# Shaping a minibinder for a DUF4826 protein

How can a small helical protein grip a surface that mixes greasy side chains, charges and exposed loop backbone? Covering nonpolar groups pays, but any polar group buried along the way needs a partner to replace water. This is the problem posed by our target, a DUF4826 family protein from Alphaproteobacteria.

Target: MEEPDQEVEENQWCLSERQRVIDYLLEEGLVHGRVGEWPGWHVHPYVAIWAIESVARPNWVGWWVISGDLPIDYVPCGVDRTPRGALRDIGTLWRTAAAEWSLGREVGDCTVGSDLRHRPALIPLLAARAEILLGWADDPSIWPDL

Starting 69-residue binder: MIEELKEKINEIKDPKKRKSALQFLDDVIESGLPPEEQLELMIEQLKGMQDEEVAEKYKEIFEKYLKSQ

Predicted starting complex, target first:
Amino acid sequence: MEEPDQEVEENQWCLSERQRVIDYLLEEGLVHGRVGEWPGWHVHPYVAIWAIESVARPNWVGWWVISGDLPIDYVPCGVDRTPRGALRDIGTLWRTAAAEWSLGREVGDCTVGSDLRHRPALIPLLAARAEILLGWADDPSIWPDL
Amino acid sequence: MIEELKEKINEIKDPKKRKSALQFLDDVIESGLPPEEQLELMIEQLKGMQDEEVAEKYKEIFEKYLKSQ
Repeated sequence: MEEPDQEVEENQWCLSERQRVIDYLLEEGLVHGRVGEWPGWHVHPYVAIWAIESVARPNWVGWWVISGDLPIDYVPCGVDRTPRGALRDIGTLWRTAAAEWSLGREVGDCTVGSDLRHRPALIPLLAARAEILLGWADDPSIWPDL
Repeated sequence: MIEELKEKINEIKDPKKRKSALQFLDDVIESGLPPEEQLELMIEQLKGMQDEEVAEKYKEIFEKYLKSQ
């Protein structure tokens, strides 16, 4: 069994990322219910998508958080309530924001690039990450057709 | 009255917080919780977003509606 160390590393990564998500949401001031104990979807060690329950409705995903080798961000849960939908929503938001910032325009609902000192370096990173997320969302081999 | 509550949430300056608060209002309305609990949840959320002024205006409108019932 050559994978026990890799499985341990992946589990430890998920636990660490979960704590980063909890800390991030506290800093953002979001009042939320349970943070999923495991990602709804992830690719270790690059990206994790976390379901964040609403305090208003039991077993109801209110938000998705993305974490990993990218900026942490959250979006309201889309109508399909899936991590695939979250990838699409976040990828679209970031693609739009990077494009608008490249043209010298502001994007009000994307706060990842709010620090203007860091925005120039962020633009190409966010654009590249957006295309990866959208590529995953659009890849039918990733998502079962059951 | 829901439209008046939404008008106050729309006074939130930060577009991300405003969008999240509007979606959360929909969750609260659809919750089936007693009105007093709906108010408490919304006030907690608005205070977490550090928009005390909007939270107080929301509370005033909601409590006026409760008294009219």

All structures and binding outcomes here are computed, and none has been measured. Each variant is made from, and compared with, the working design, the best so far. Replacements are always in the binder.

## F24T + L33K + K57E

Binder Phe24, in helix 2, rests on target Val55, Ala56 and Trp63. Loop residue Leu33 grazes target Ala56, and Lys57 has no lasting contact. What happens when all three change?

Result: Predicted binding is stronger, and this becomes the working design. Thr24 only brushes the target, but Lys33 packs against target Ala56 and binder Lys19 gains a salt bridge to target Asp109. Removing the ring may let the helix settle differently.

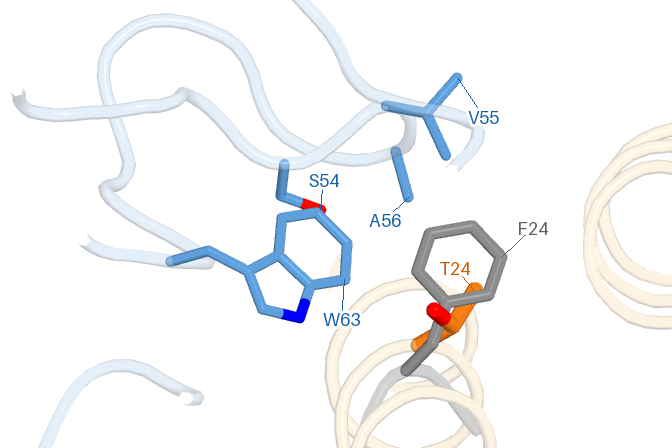
F24T (old side chain gray, new orange) beside target Val55, Ala56 and Trp63 (blue). Here and below, any dashes link polar atoms that lie close in one sampled model; only those that persist from model to model count as bonds in the text.

## V28A + E30N + Q45M

Binder Val28 touches target Ala56, and Glu30 touches target Arg57. Gln45, in helix 3, packs against target Val31 and hydrogen-bonds to its backbone. How do these replacements fare?

Result: The variant badly underperforms in silico. Ala28 and Asn30 hardly reach their partners. Met45 keeps the packing but cannot make the backbone bond, a plausible cost.

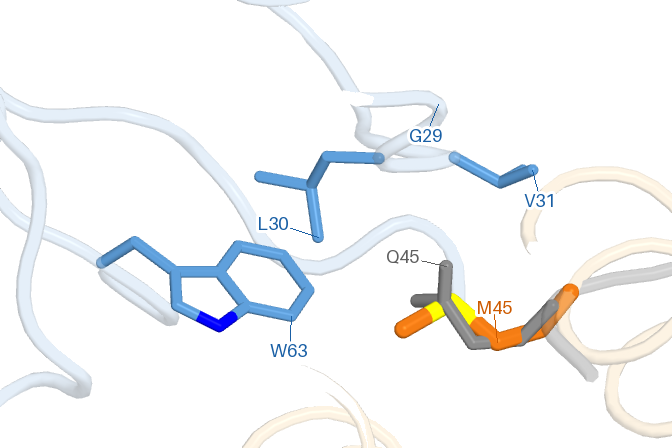
Q45M near target Leu30, Val31 and Trp63.

## K19L + E30Q + K33E + E44D

Binder Lys19, Glu30, Lys33 and Glu44 meet target Asp109, Arg57, Ala56 and Val31, respectively. What does reworking these charged residues do?

Result: Predicted binding is reduced. Leu19 finds target Pro76 and Gln30 hydrogen-bonds to target Arg57, but Glu33 loses contact and Asp44 nearly does. Lost packing at those two positions may be responsible.

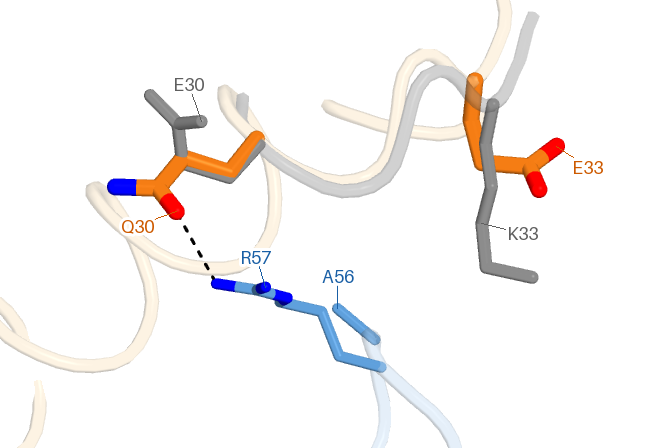
E30Q and K33E with target Ala56 and Arg57.

## D14F + T24W + D27E + L41I

Binder Asp14 and Thr24 skim the target, Asp27 hydrogen-bonds to target Ser54 and Trp60, and Leu41 lies on target Val55 and Ala56. How does added bulk sit here?

Result: Binding is much less likely, by the model, with no reliable placement. Trp24 may crowd the interface, or the longer Glu27 may misplace its carboxylate.

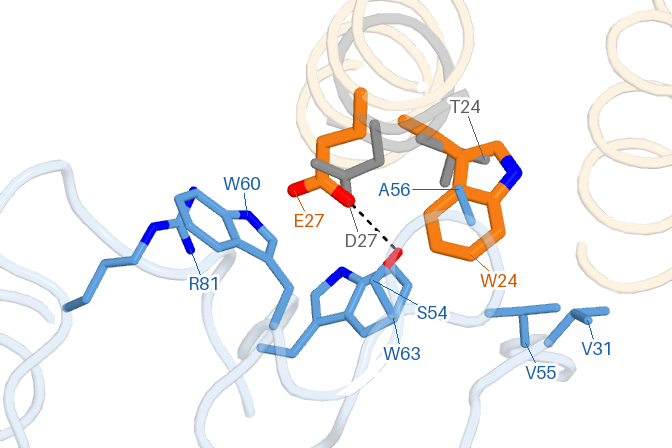
D27E and T24W near target Ser54, Trp60 and Trp63.

## K16W + E30Q + Q45L

Binder Lys16 forms a salt bridge with target Asp73, packs against Tyr74 and hydrogen-bonds to Thr111. Binder Glu30 and Gln45 meet target Arg57 and Val31. What follows from a more nonpolar face?

Result: Predicted binding is far weaker, and the binder's position is uncertain. Trp16 cannot supply the charge, nor Leu45 the backbone bond; either loss could matter.

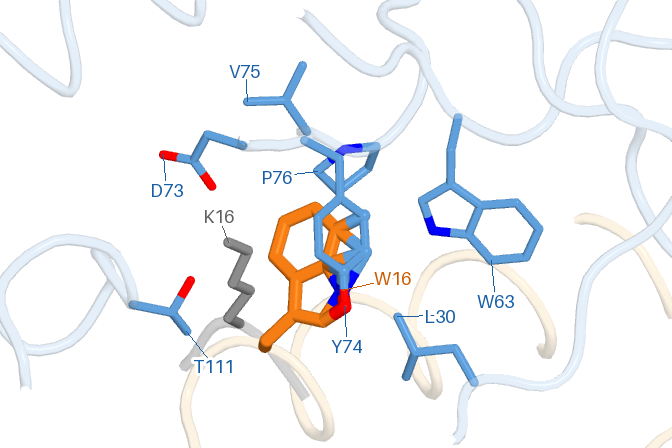
K16W beside target Asp73, Tyr74 and Thr111.

## K16N + Q23L + V28F + L41I

Binder Lys16 pairs with target Asp73, Gln23 grazes target Trp63 and Pro76, and Val28 and Leu41 share target Ala56. How does this combination compare?

Result: It underperforms in silico, and the binder shifts. Leu23 gains packing and Asn16 keeps the bond to target Thr111. Binder Lys19 abandons target Asp109 for Asp73, so ending up with one salt bridge instead of two may explain the drop.

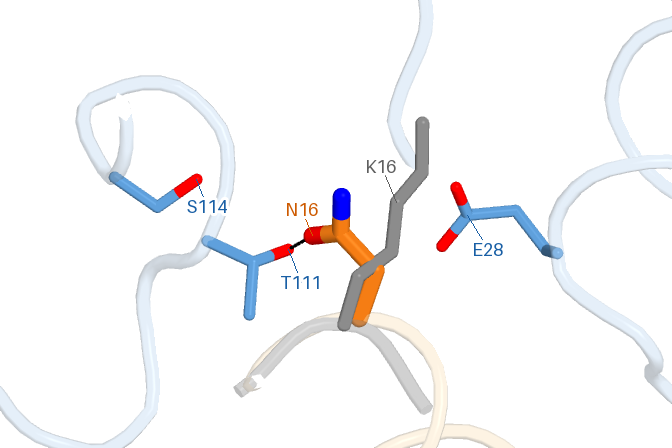
K16N with target Glu28, Thr111 and Ser114, the old binder overlaid on the new pose.

## L41I + G48S + M49L

In helix 3, binder Leu41 covers target Val55 and Ala56, while Gly48 and Met49 graze target Gly29. What do three modest replacements do?

Result: They are expected to enhance affinity and are carried forward. Ile41 retains target Ala56, Leu49 makes only light contact, and Ser48 hydrogen-bonds to the backbone of target Gly29. That added bond is a likely contributor.

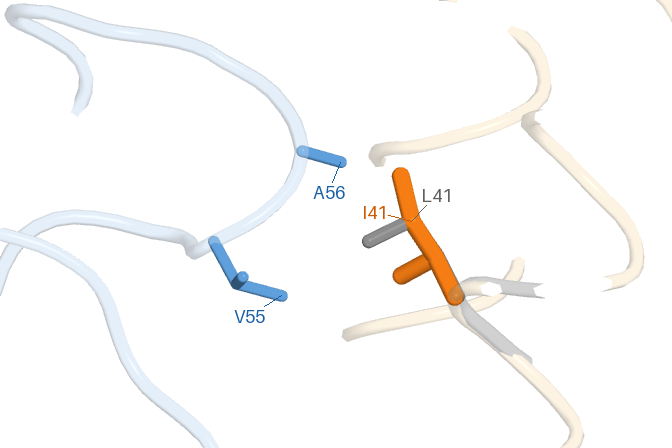
L41I beside target Val55 and Ala56.

## D26A + Q45M + S48G

Binder Asp26 has no steady partner; Gln45 and Ser48 bond to the backbone of target Val31 and Gly29. How does the design respond without these polar groups?

Result: Predicted binding is greatly reduced, with no dependable pose. Neither Met45 nor Gly48 can make those side-chain bonds, which probably unmoors helix 3.

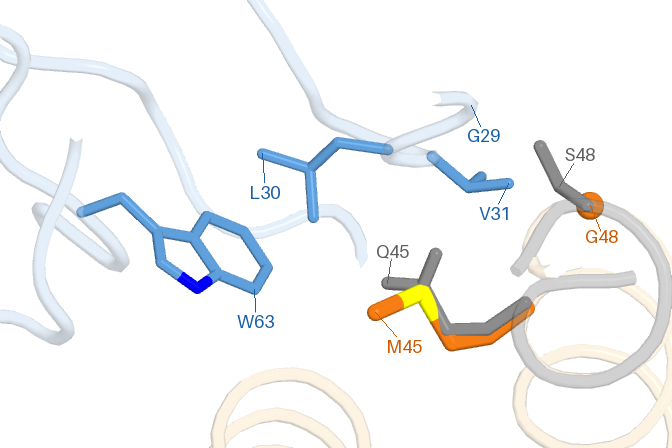
Q45M and S48G near target Gly29 and Val31.

## P15K + S20T + Q45F

Binder Pro15 sits on target Gly108 and Asp109. Ser20 and Gln45 hydrogen-bond to target Tyr74 and Val31. What do larger side chains bring?

Result: This variant is far less likely to bind, by the model. Lys15 touches target Asp109, and Thr20 and Phe45 pack against target Trp63. Hydrogen bonds from binder positions 20, 45 and 48 vanish, and packing apparently cannot compensate.

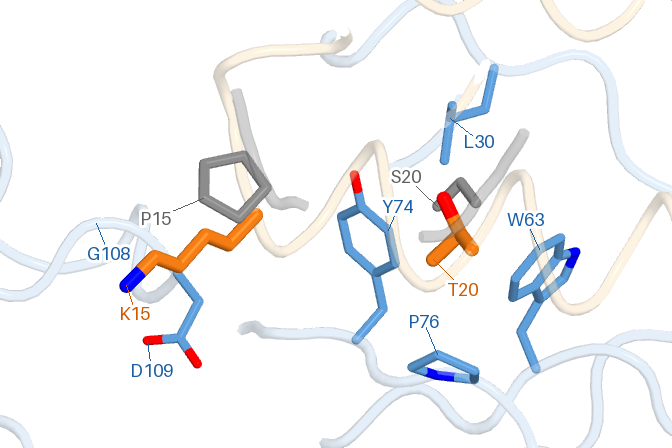
S20T and P15K with target Trp63, Tyr74 and Asp109.

## K13E + P35L + E44K + K67A

Binder Glu44 packs against target Val31, while Lys13, Pro35 and Lys67 make no lasting contact. What comes of changes mostly outside the interface?

Result: Predicted binding is improved, giving a new working design. Lys44 still touches target Val31, and binder Leu49 now packs against target Leu30. The contacts offer little further explanation.

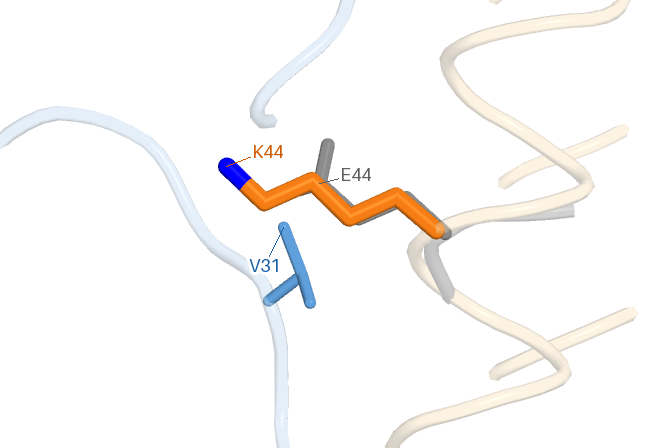
E44K beside target Val31.

## K19N + Q45F + E57K

Binder Lys19 pairs with target Asp109, Gln45 bonds to target Val31, and Glu57 has no partner. What is the effect of replacing this trio?

Result: The variant is expected to reduce affinity sharply. Asn19 loses contact, while Phe45 spreads over target Leu30, Val31 and Trp63. Again, a ring seems a poor substitute for the backbone bond.

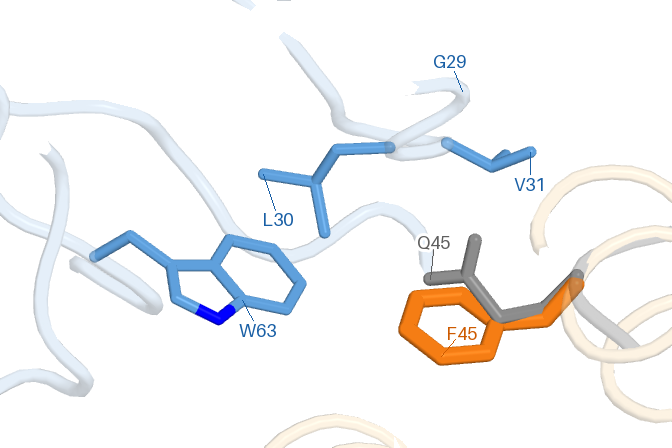
Q45F among target Leu30, Val31 and Trp63.

## P15D + E30L + K44P

Binder Pro15, Glu30 and Lys44 lean on target Asp109, Arg57 and Val31, respectively. How do an acid, a leucine and a proline fit?

Result: Predicted binding is much weaker, and no trustworthy complex emerges. Asp15 may repel target Asp109, and Pro44 probably distorts helix 3.

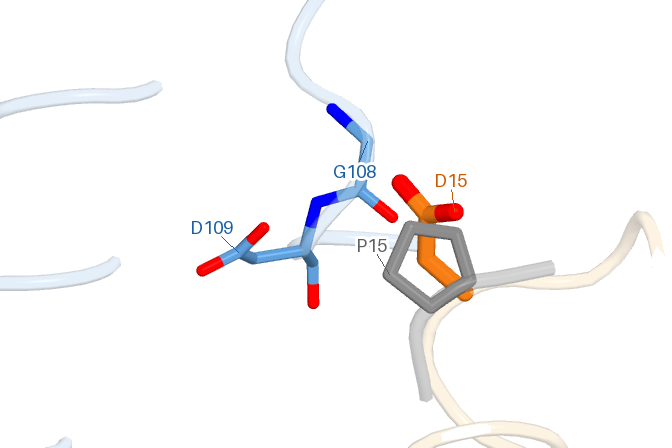
P15D near target Gly108 and Asp109.

## K19R + K33H + Q45L + L49Q

Binder Lys19, Lys33, Gln45 and Leu49 engage target Asp109, Ala56, Val31 and Leu30, in that order. What happens when all four are exchanged?

Result: The variant underperforms severely in silico, without a credible pose. Arg19 preserves the charge, so suspicion falls more on Leu45, which cannot bond, and the polar Gln49.

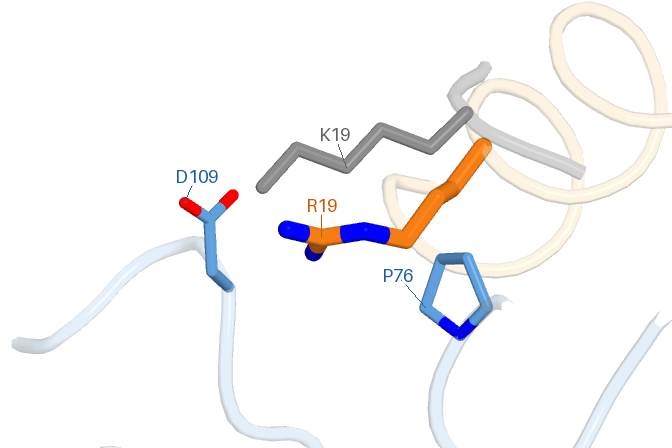
K19R beside target Pro76 and Asp109.

## K19L + E30A + K44R

Binder Lys19 bridges to target Asp109, Glu30 lies against target Arg57, and Lys44 against target Val31. How much do these side chains matter?

Result: Predicted binding is essentially unchanged, so the working design stays. Leu19 packs against target Pro76, Ala30 still touches target Arg57, and Arg44 makes faint contact. Packing may offset the lost salt bridge.

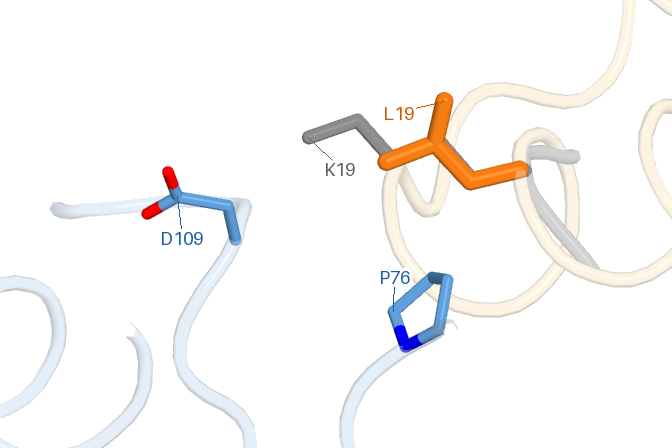
K19L with target Pro76 and Asp109.

## P15I + S31Y + K33M + L49F

Binder Pro15 touches target Gly108 and Asp109, Ser31 and Lys33 lie by target Ala56, and Leu49 meets target Leu30. What does more hydrophobic surface do?

Result: Predicted binding is about the same, and the replacements are not kept. Tyr31 covers target Ala56, Arg57 and Pro58, and Phe49 adds target Gly29. Binder Asp27 loses its bond to target Trp60, so gains and losses may cancel.

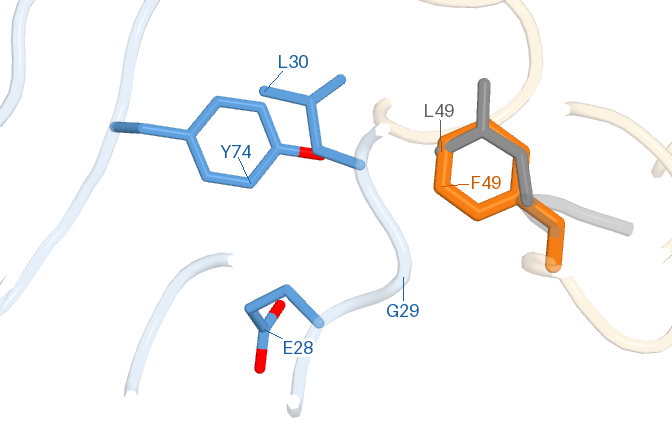
L49F near target Gly29 and Leu30.

## S20A + D27P + Q45R

Binder Ser20 now hydrogen-bonds to target Trp63, Asp27 to target Ser54 and Trp60, and Gln45 to target Val31. How does the interface take these replacements?

Result: Binding is far less likely, by the model, and the pose is unresolved. Ala20 and Pro27 forfeit hydrogen bonds, proline may kink helix 2, and Arg45 may be too long.

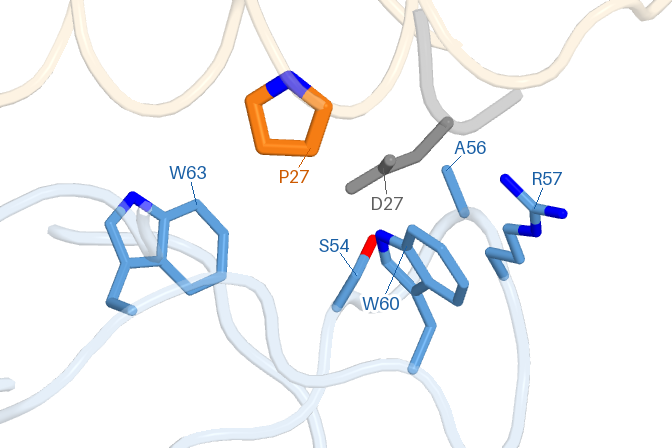
D27P near target Ser54, Arg57 and Trp60.

## What this target wants

The best design combines F24T + L33K + K57E, L41I + G48S + M49L and K13E + P35L + E44K + K67A. Its predicted binding is far stronger than the starting binder's, with a confidently modelled interface.

Final binder: MIEELKEKINEIEDPKKRKSALQTLDDVIESGKPLEEQLEIMIKQLKSLQDEEVAEEYKEIFEKYLASQ

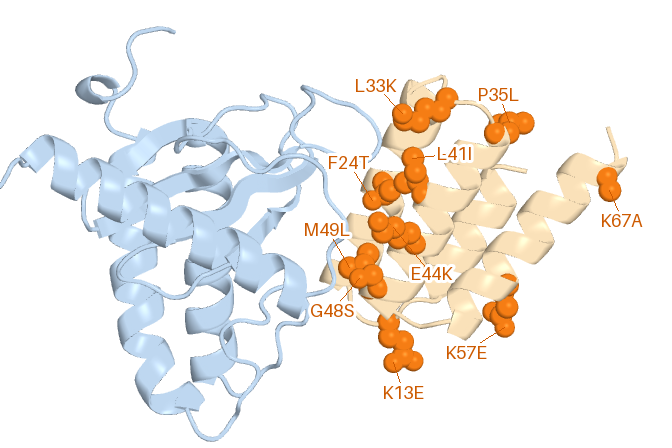
The final complex, target pale blue and binder pale orange, with side chains that differ from the start as orange spheres.

The predictions favor well-placed polar groups on two binder helices. On helix 3, Gln45 and Ser48 bond to the backbone of target Val31 and Gly29. Every variant replacing Gln45 fares far worse, although none changes it alone. On helix 2, the favored set is Lys16 for target Asp73, a small hydroxyl at 20 for target Trp63, and Asp27 for target Ser54 and Trp60, with a compact threonine at 24.

Around these, binder Val28, Lys33 and Ile41 pack against target Ala56, and a hydrophobic residue at 49 covers target Leu30. Binder positions 19 and 30 appear more forgiving. Since replacements always come in groups, the warnings are inferences: avoid trading hydrogen bonds for bulk, putting an acid at 15 beside target Asp109, or placing proline in the middle of either helix.